The target is a DUF306 domain-containing protein from Pseudomonadota, and the sequence shown may be a single domain of it.

Target sequence: MFNRTAKLTGMMILALMLTGCVSSGGIDPAVGNWNVVAVSALGTDEQTIVINNDMTGLLKAQGQDFTLRNVVSDSGALTFDVTFSIQGIDISAKFMGAIDGDAIKGELVTQFGNASVTGSRES

The site is mostly a surface of β-strands, running through the target's M96 to D100, A103, K105 to E107 and S116 to T118, with a loop at S75 and G76 along one edge. The binder is a nanobody of 114 residues that meets this surface with its CDR loops and part of its framework.

Starting nanobody: QVQLQESGGGLVQAGGSLRLSCAASGSDVSDDDVGWYRQAPGKQREFVAISFPSRTVYAGSVKGRFTISRDNAKNTVYLQMNSLEPEDTAVYYCNVMRPSADYWGQGTQVTVSA

This is the structural model for those sequences.
Amino acid sequence: MFNRTAKLTGMMILALMLTGCVSSGGIDPAVGNWNVVAVSALGTDEQTIVINNDMTGLLKAQGQDFTLRNVVSDSGALTFDVTFSIQGIDISAKFMGAIDGDAIKGELVTQFGNASVTGSRES
Amino acid sequence: QVQLQESGGGLVQAGGSLRLSCAASGSDVSDDDVGWYRQAPGKQREFVAISFPSRTVYAGSVKGRFTISRDNAKNTVYLQMNSLEPEDTAVYYCNVMRPSADYWGQGTQVTVSA
């Protein structure tokens, strides 16, 4: 029984403490750039959803950026509001869906119809 | 193409349980993400749960009470609903969303009485 056994014990305790602290301070899994496809009665549209660390974000569609509002991420459930324009008419939409790792899925809901959204994290 | 049929809805007292089924035909959905959504009268359709390959994500209002399971041999996905509340009253839809198309069932009514 030599002091080398005590060094291994100390290192295990330190590793447990570091693992615990680091794990509790992680970045929200919704944060990142999401390449998605929206499917609706109007057809298919490729878009990007950007979620920032401060729970701000953008919907990038048709060469335009639309600011997200009320972004909420909770245990993989993701919701946000966005207003975009089609032919000069503002359309308020709510996204409701989920993320798991690099996968995202949900629905953009508007008073004029819904779009199914599927996609993946860009990087 | 995929066709989806929900069943198992009905009238149940608060605190009760129901199991909904989503039977798929026309294509195998074993590798698809399968979702459950609901729409109450006068409200927008809302996410209930989505089964990804690695895990299932639930809306906060149903977490701990609802569970998705699958029977791939029957090409069927289930939603087990426990501890039902009047606020769970809605038409429930199952869904398979693929990049180029999305598929919905016709819905099944769930009514939870006080």

Every structure and outcome here comes from computer prediction, and none from a binding measurement. Residues are numbered sequentially along each chain, not by an antibody scheme. All mutations are in the binder, and each variant is built from and compared with the current lead, which at first is the starting nanobody.

What does Y58I/R98L/S100E, with one mutation in CDR2 and two in CDR3, do to the starting nanobody?

Result: It scores level with the start, which remains the lead. Binder positions 58 and 98 only graze the target's A77 and T118, before and after, and position 100 makes no lasting contact. Elsewhere, the binder's I50 loses the target's A98 and its F52 loses A103, at no evident net cost.

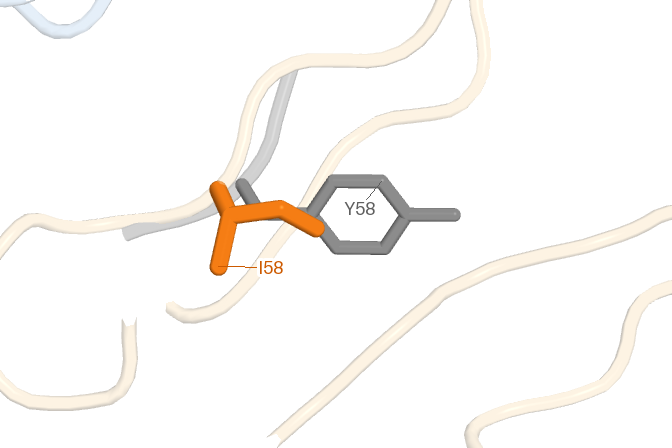
Y58I has no target residue near enough to draw; close-ups show old side chains in gray, new ones in orange and target residues in blue. In every panel, a dashed line is a polar contact in that particular model; the description keeps to bonds found in a majority of the models.

How does F52H/R55K/P99Q compare, with two mutations in CDR2 and one in CDR3?

Result: Computed binding goes down sharply, and the variant has no reliable pose. In the lead, F52 lies against the target's A98, I99, D100, A103 and K105, while R55 forms a salt bridge with D100. P99 is peripheral. A smaller, more polar histidine may fill the place of F52 poorly, but the three effects cannot be separated.

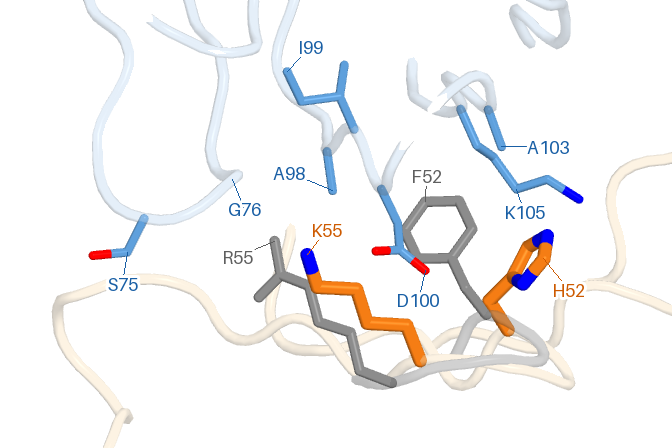
F52H and R55K are overlaid on the lead's pose near the target's A98, I99, D100, A103 and K105.

What happens with F52Q/S100H/D102E?

Result: This variant scores far below the lead, and its placement is uncertain. Glutamine removes the aromatic ring at binder position 52. Glutamate lengthens the side chain at 102, where aspartate hydrogen-bonds to the target's S116. Since S100 has no stable contact to lose, the other two mutations are the likelier causes.

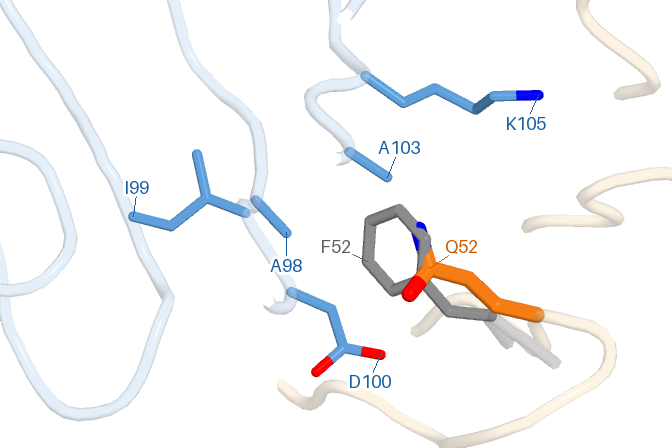
F52Q is placed on the lead's pose beside the target's A98, I99, D100, A103 and K105.

How does D33Y/S54R/D102F, one mutation in each CDR, fare?

Result: Computed binding goes a long way down, with no dependable model of the complex. Three polar interactions of the lead are at stake: D33's salt bridge to the target's K105, S54's hydrogen bond to D100 and D102's to S116. Tyrosine has no negative charge and phenylalanine no polar group, though neither mutation can be singled out.

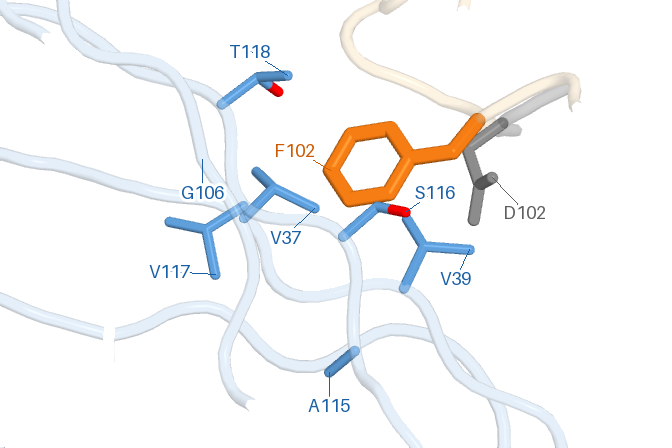
D102F is overlaid on the lead's pose near the target's V37, V39, S116 and T118.

What is the effect of F52I/R55N/M97Y?

Result: It scores well below the lead and cannot be positioned with confidence. Besides replacing the F52 ring and the R55 charge, it alters M97 in CDR3. That methionine rests on the target's K105, G106, S116 and T118, and its backbone hydrogen-bonds to K105. A rigid tyrosine may fit there less easily than a flexible methionine, although the other mutations could equally be responsible.

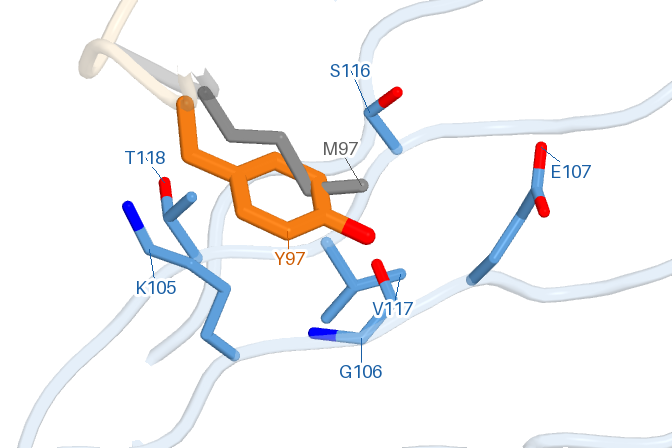
M97Y is set on the lead's pose by the target's K105, G106, S116 and T118.

What does the single CDR2 mutation V57H do?

Result: Computed binding goes down steeply, and no trustworthy pose emerges. The binder's V57 nestles against the target's G76, A77 and A98, all small and nonpolar. Histidine is probably too bulky or too polar for that spot, and here no other mutation shares the blame.

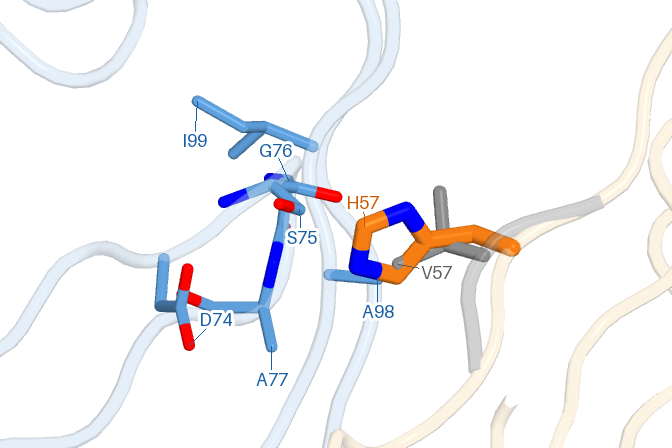
V57H is overlaid on the lead's pose next to the target's G76, A77 and A98.

Where does Y58P/P99Y/D102S stand against the lead?

Result: It scores below the lead. The new Y99 leans on the target's V37 and hydrogen-bonds to the target's E46, S102 keeps the bond to S116, and position 58 still just brushes A77. Around the target's K105, the binder gains a hydrogen bond from N95 but loses the D33 salt bridge and the M97 backbone bond. Those losses may outweigh the additions, which also include I50 reaching the target's G97 and F52 reaching I104.

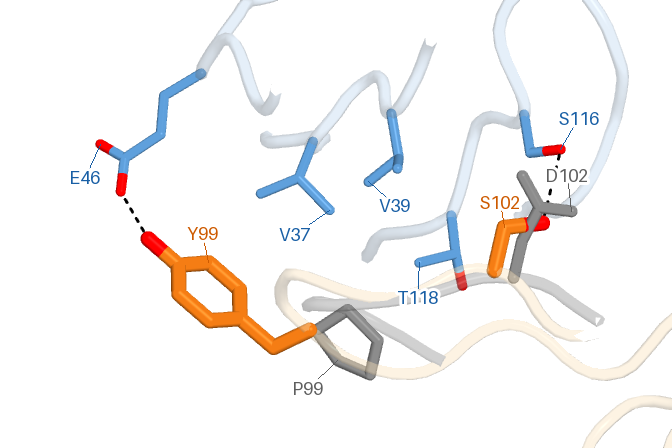
P99Y and D102S appear with the target's V37, V39, E46, S116 and T118.

What comes of I50Y alone, in CDR2?

Result: Computed binding is essentially unchanged, and the lead stays. Tyrosine lies against the target's A98 and K105 just as isoleucine does. The position evidently has room for a ring but seems to gain nothing from it.

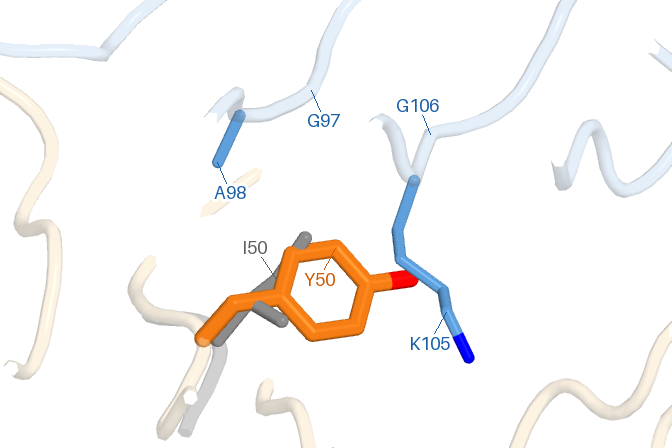
I50Y is shown beside the target's G97, A98, K105 and G106.

How does I50Y/R55N/D102S perform?

Result: It scores above the start and becomes the current lead. Y50 keeps its contacts with the target's A98 and K105. N55 exchanges the salt bridge to D100 for a hydrogen bond, and S102 preserves the bond to S116. The binder's framework Y37 also gains a hydrogen bond to the backbone of the target's E107.

Because I50Y is neutral alone, the gain probably involves the compact, uncharged residues at 55 and 102, or the combination. Both have appeared in lower-scoring variants, so a mutation cannot be judged from a group result alone.

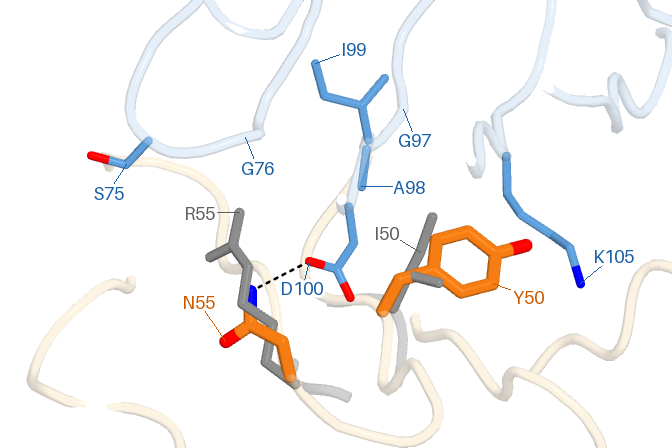
R55N and I50Y are seen with the target's A98, I99, D100 and K105.

What does F52Y/N55R/M97R do to this lead?

Result: Computed binding goes down heavily, leaving no credible pose. N55R restores the starting arginine opposite the target's D100, and F52Y adds a hydroxyl to a ring that touches several target residues. M97R brings a positive charge near the target's K105. Crowding and repulsion are both plausible, but neither is isolated.

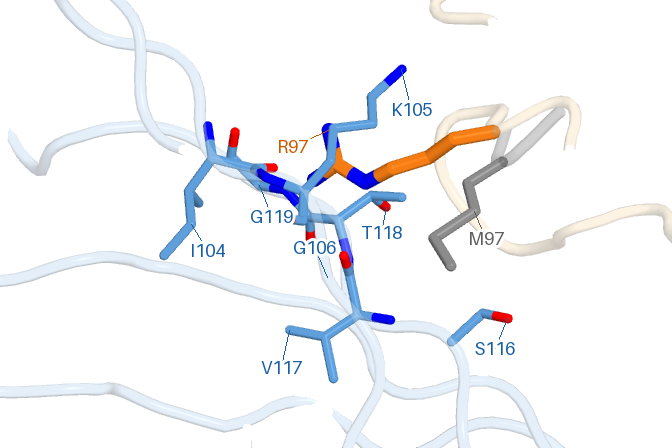
M97R is laid on the lead's pose near the target's K105, G106, S116 and T118.

How does S54R/R98L/S100E turn out?

Result: Computed binding goes up, and all three mutations are carried into the new lead. The contacts do not explain why. The binder's S54, by now only skimming the target's D100, becomes an arginine with no persistent contact. L98 and E100 merely graze the target's T118 and V39. R98L and S100E were also part of a neutral variant of the start, but both the background and the third mutation differ, so S54R cannot simply take the credit.

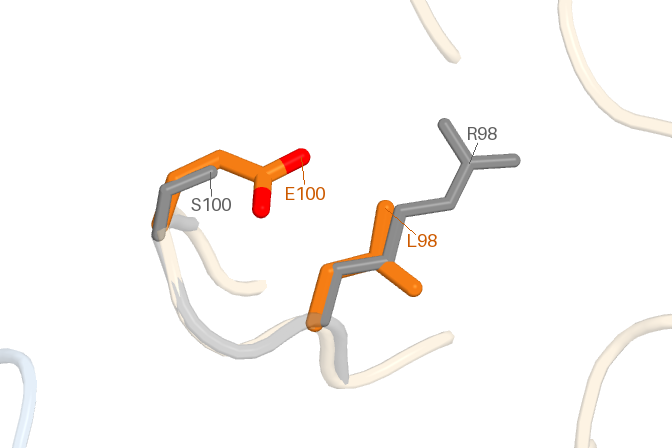
S100E and R98L are shown, with no target residue close enough to draw.

What follows from Y50K?

Result: The variant scores far below the lead, and its pose is unreliable. The binder's Y50 lies on the target's A98 and K105, so lysine would put one positive charge beside another. Since both isoleucine and tyrosine are accepted here, repulsion is a reasonable inference.

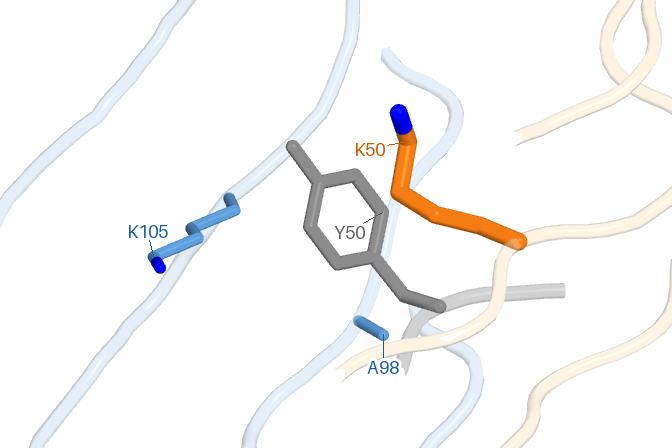
Y50K is shown with the target's A98 and K105.

What about Y50D?

Result: Computed binding goes up, making this the current lead. Aspartate gives up contact with the target's A98 but stays against K105 and forms a salt bridge with it. The binder's D33 shifts from packing against K105 to a backbone hydrogen bond with it, while M97's backbone bond to K105 and Y37's bond to the target's M96 backbone disappear.

Charge pairing appears to outweigh those losses. It also fits the whole series at position 50: two uncharged residues tie, a positive one scores far lower and a negative one scores higher.

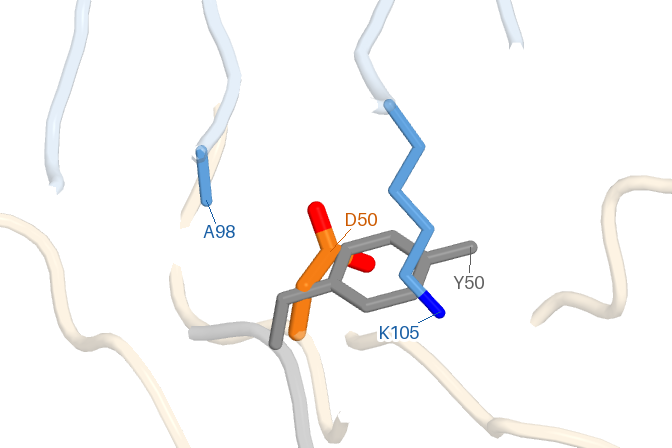
Y50D is shown with the target's A98 and K105.

How does S51G/N55H/P99I measure up?

Result: It scores far below the lead. H55 still touches the target's D100 but lacks asparagine's hydrogen bond, and the binder's F52 loses A103. G51 gives up serine's faint contact with K105, while I99, like proline, stays at the fringe near the target's V37, V39 and T118. These changes look small for such a drop. Adding glycine and removing proline might also loosen CDR2 and CDR3.

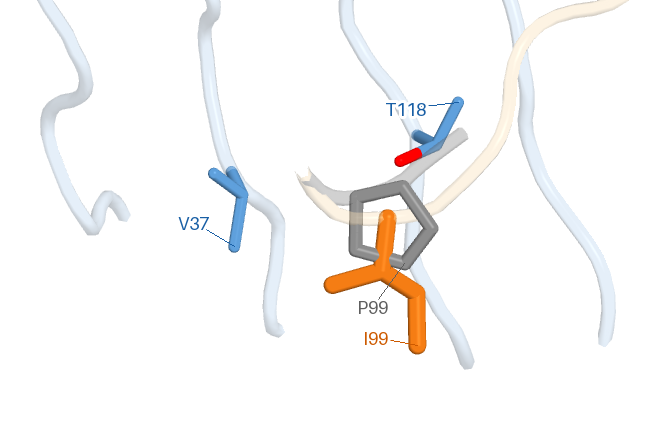
P99I is drawn beside the target's V37 and T118.

What is the outcome of D50Y/S51G/P99A?

Result: Computed binding goes down by a wide margin. Y50 regains the target's A98 but forfeits the salt bridge to K105, and the binder's D33 and M97 return to their earlier contacts with that lysine. G51 makes no lasting contact, and A99 remains peripheral. Undoing Y50D likely explains part of the fall. This variant and the previous one both introduce G51 and remove P99, so loop shape may contribute as well.

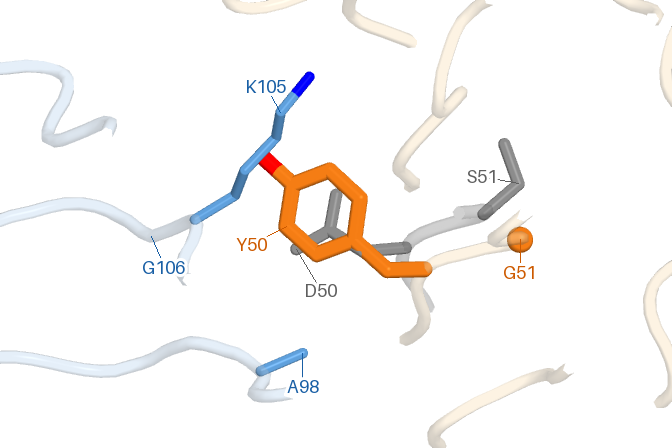
D50Y and S51G appear near the target's A98, K105 and G106.

What does F52Y do by itself?

Result: One added hydroxyl leaves the variant scoring far below the lead. Phenylalanine contacts the target's A98, I99, D100, A103 and K105, whereas tyrosine retains only D100. The binder's D33 packs against K105 again, without making up the loss. The ring's niche seems too snug or too nonpolar for a hydroxyl. A need for phenylalanine's particular shape would also fit the low scores of variants carrying histidine, glutamine or isoleucine here.

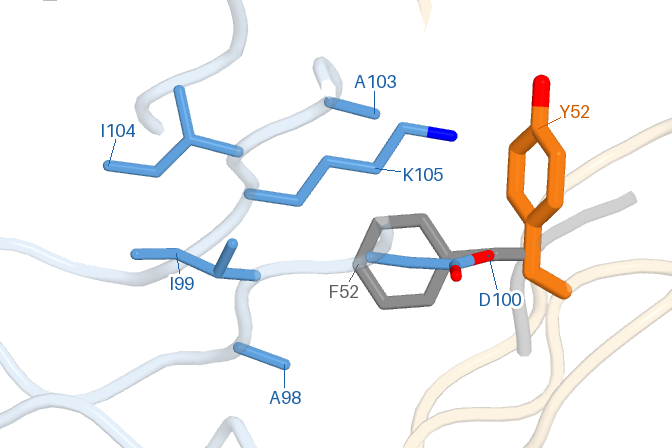
F52Y is shown among the target's A98, I99, D100, A103, I104 and K105.

How does D50I/F52Y/M97R compare with the lead?

Result: Computed binding goes far down, and the binder has no convincing placement. D50I removes the acid paired with the target's K105, F52Y is costly even alone, and M97R replaces the methionine lying on G106, S116 and T118. The first two could account for the drop, so arginine's own effect remains unknown.

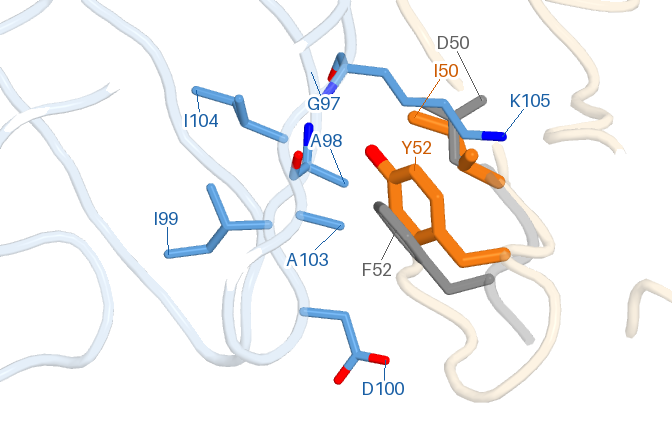
F52Y and D50I are overlaid on the lead's pose near the target's A98, D100, A103 and K105.

The best design overall is the lead reached with Y50D, which differs from the start by I50D/S54R/R55N/R98L/S100E/D102S. It scores far above the starting nanobody, and its interface is predicted with confidence.

Final nanobody: QVQLQESGGGLVQAGGSLRLSCAASGSDVSDDDVGWYRQAPGKQREFVADSFPRNTVYAGSVKGRFTISRDNAKNTVYLQMNSLEPEDTAVYYCNVMLPEASYWGQGTQVTVSA

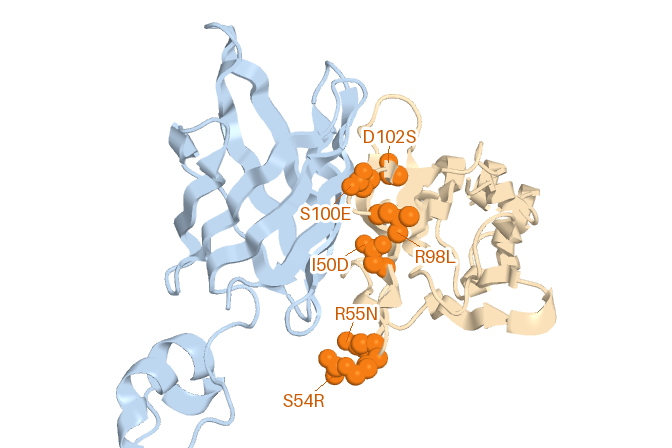
The whole final complex shows the target in pale blue and the binder in pale orange, with side chains that differ from the start as orange spheres.

Against this target, the predictions favor a binder with phenylalanine at 52, spanning the target's A98 to D100, A103 and K105. They also favor a small nonpolar valine at 57 against G76, A77 and A98, and an aspartate at 50 to pair with K105. Single mutations support each of these. Grouped mutations suggest short hydrogen-bonding side chains at 55 and 102, with asparagine facing the target's D100 and serine facing S116, and keeping methionine at 97 over G106, S116 and T118.

The binder's D33 adds a backbone hydrogen bond to K105. The framework supplies further contacts that no variant tests: F47 on the target's M96 to A98, E46 on M96, Q44 on V109, R45 and W104 on E107, and K63 on S75. Binder positions 54, 58, 98 and 100 contribute little direct contact and can vary in some combinations.

The predictions argue against a positive charge at 50, even a modest departure from phenylalanine at 52, and a bulky polar residue at 57. With less certainty, they also discourage glycine at 51 and replacing the proline at 99.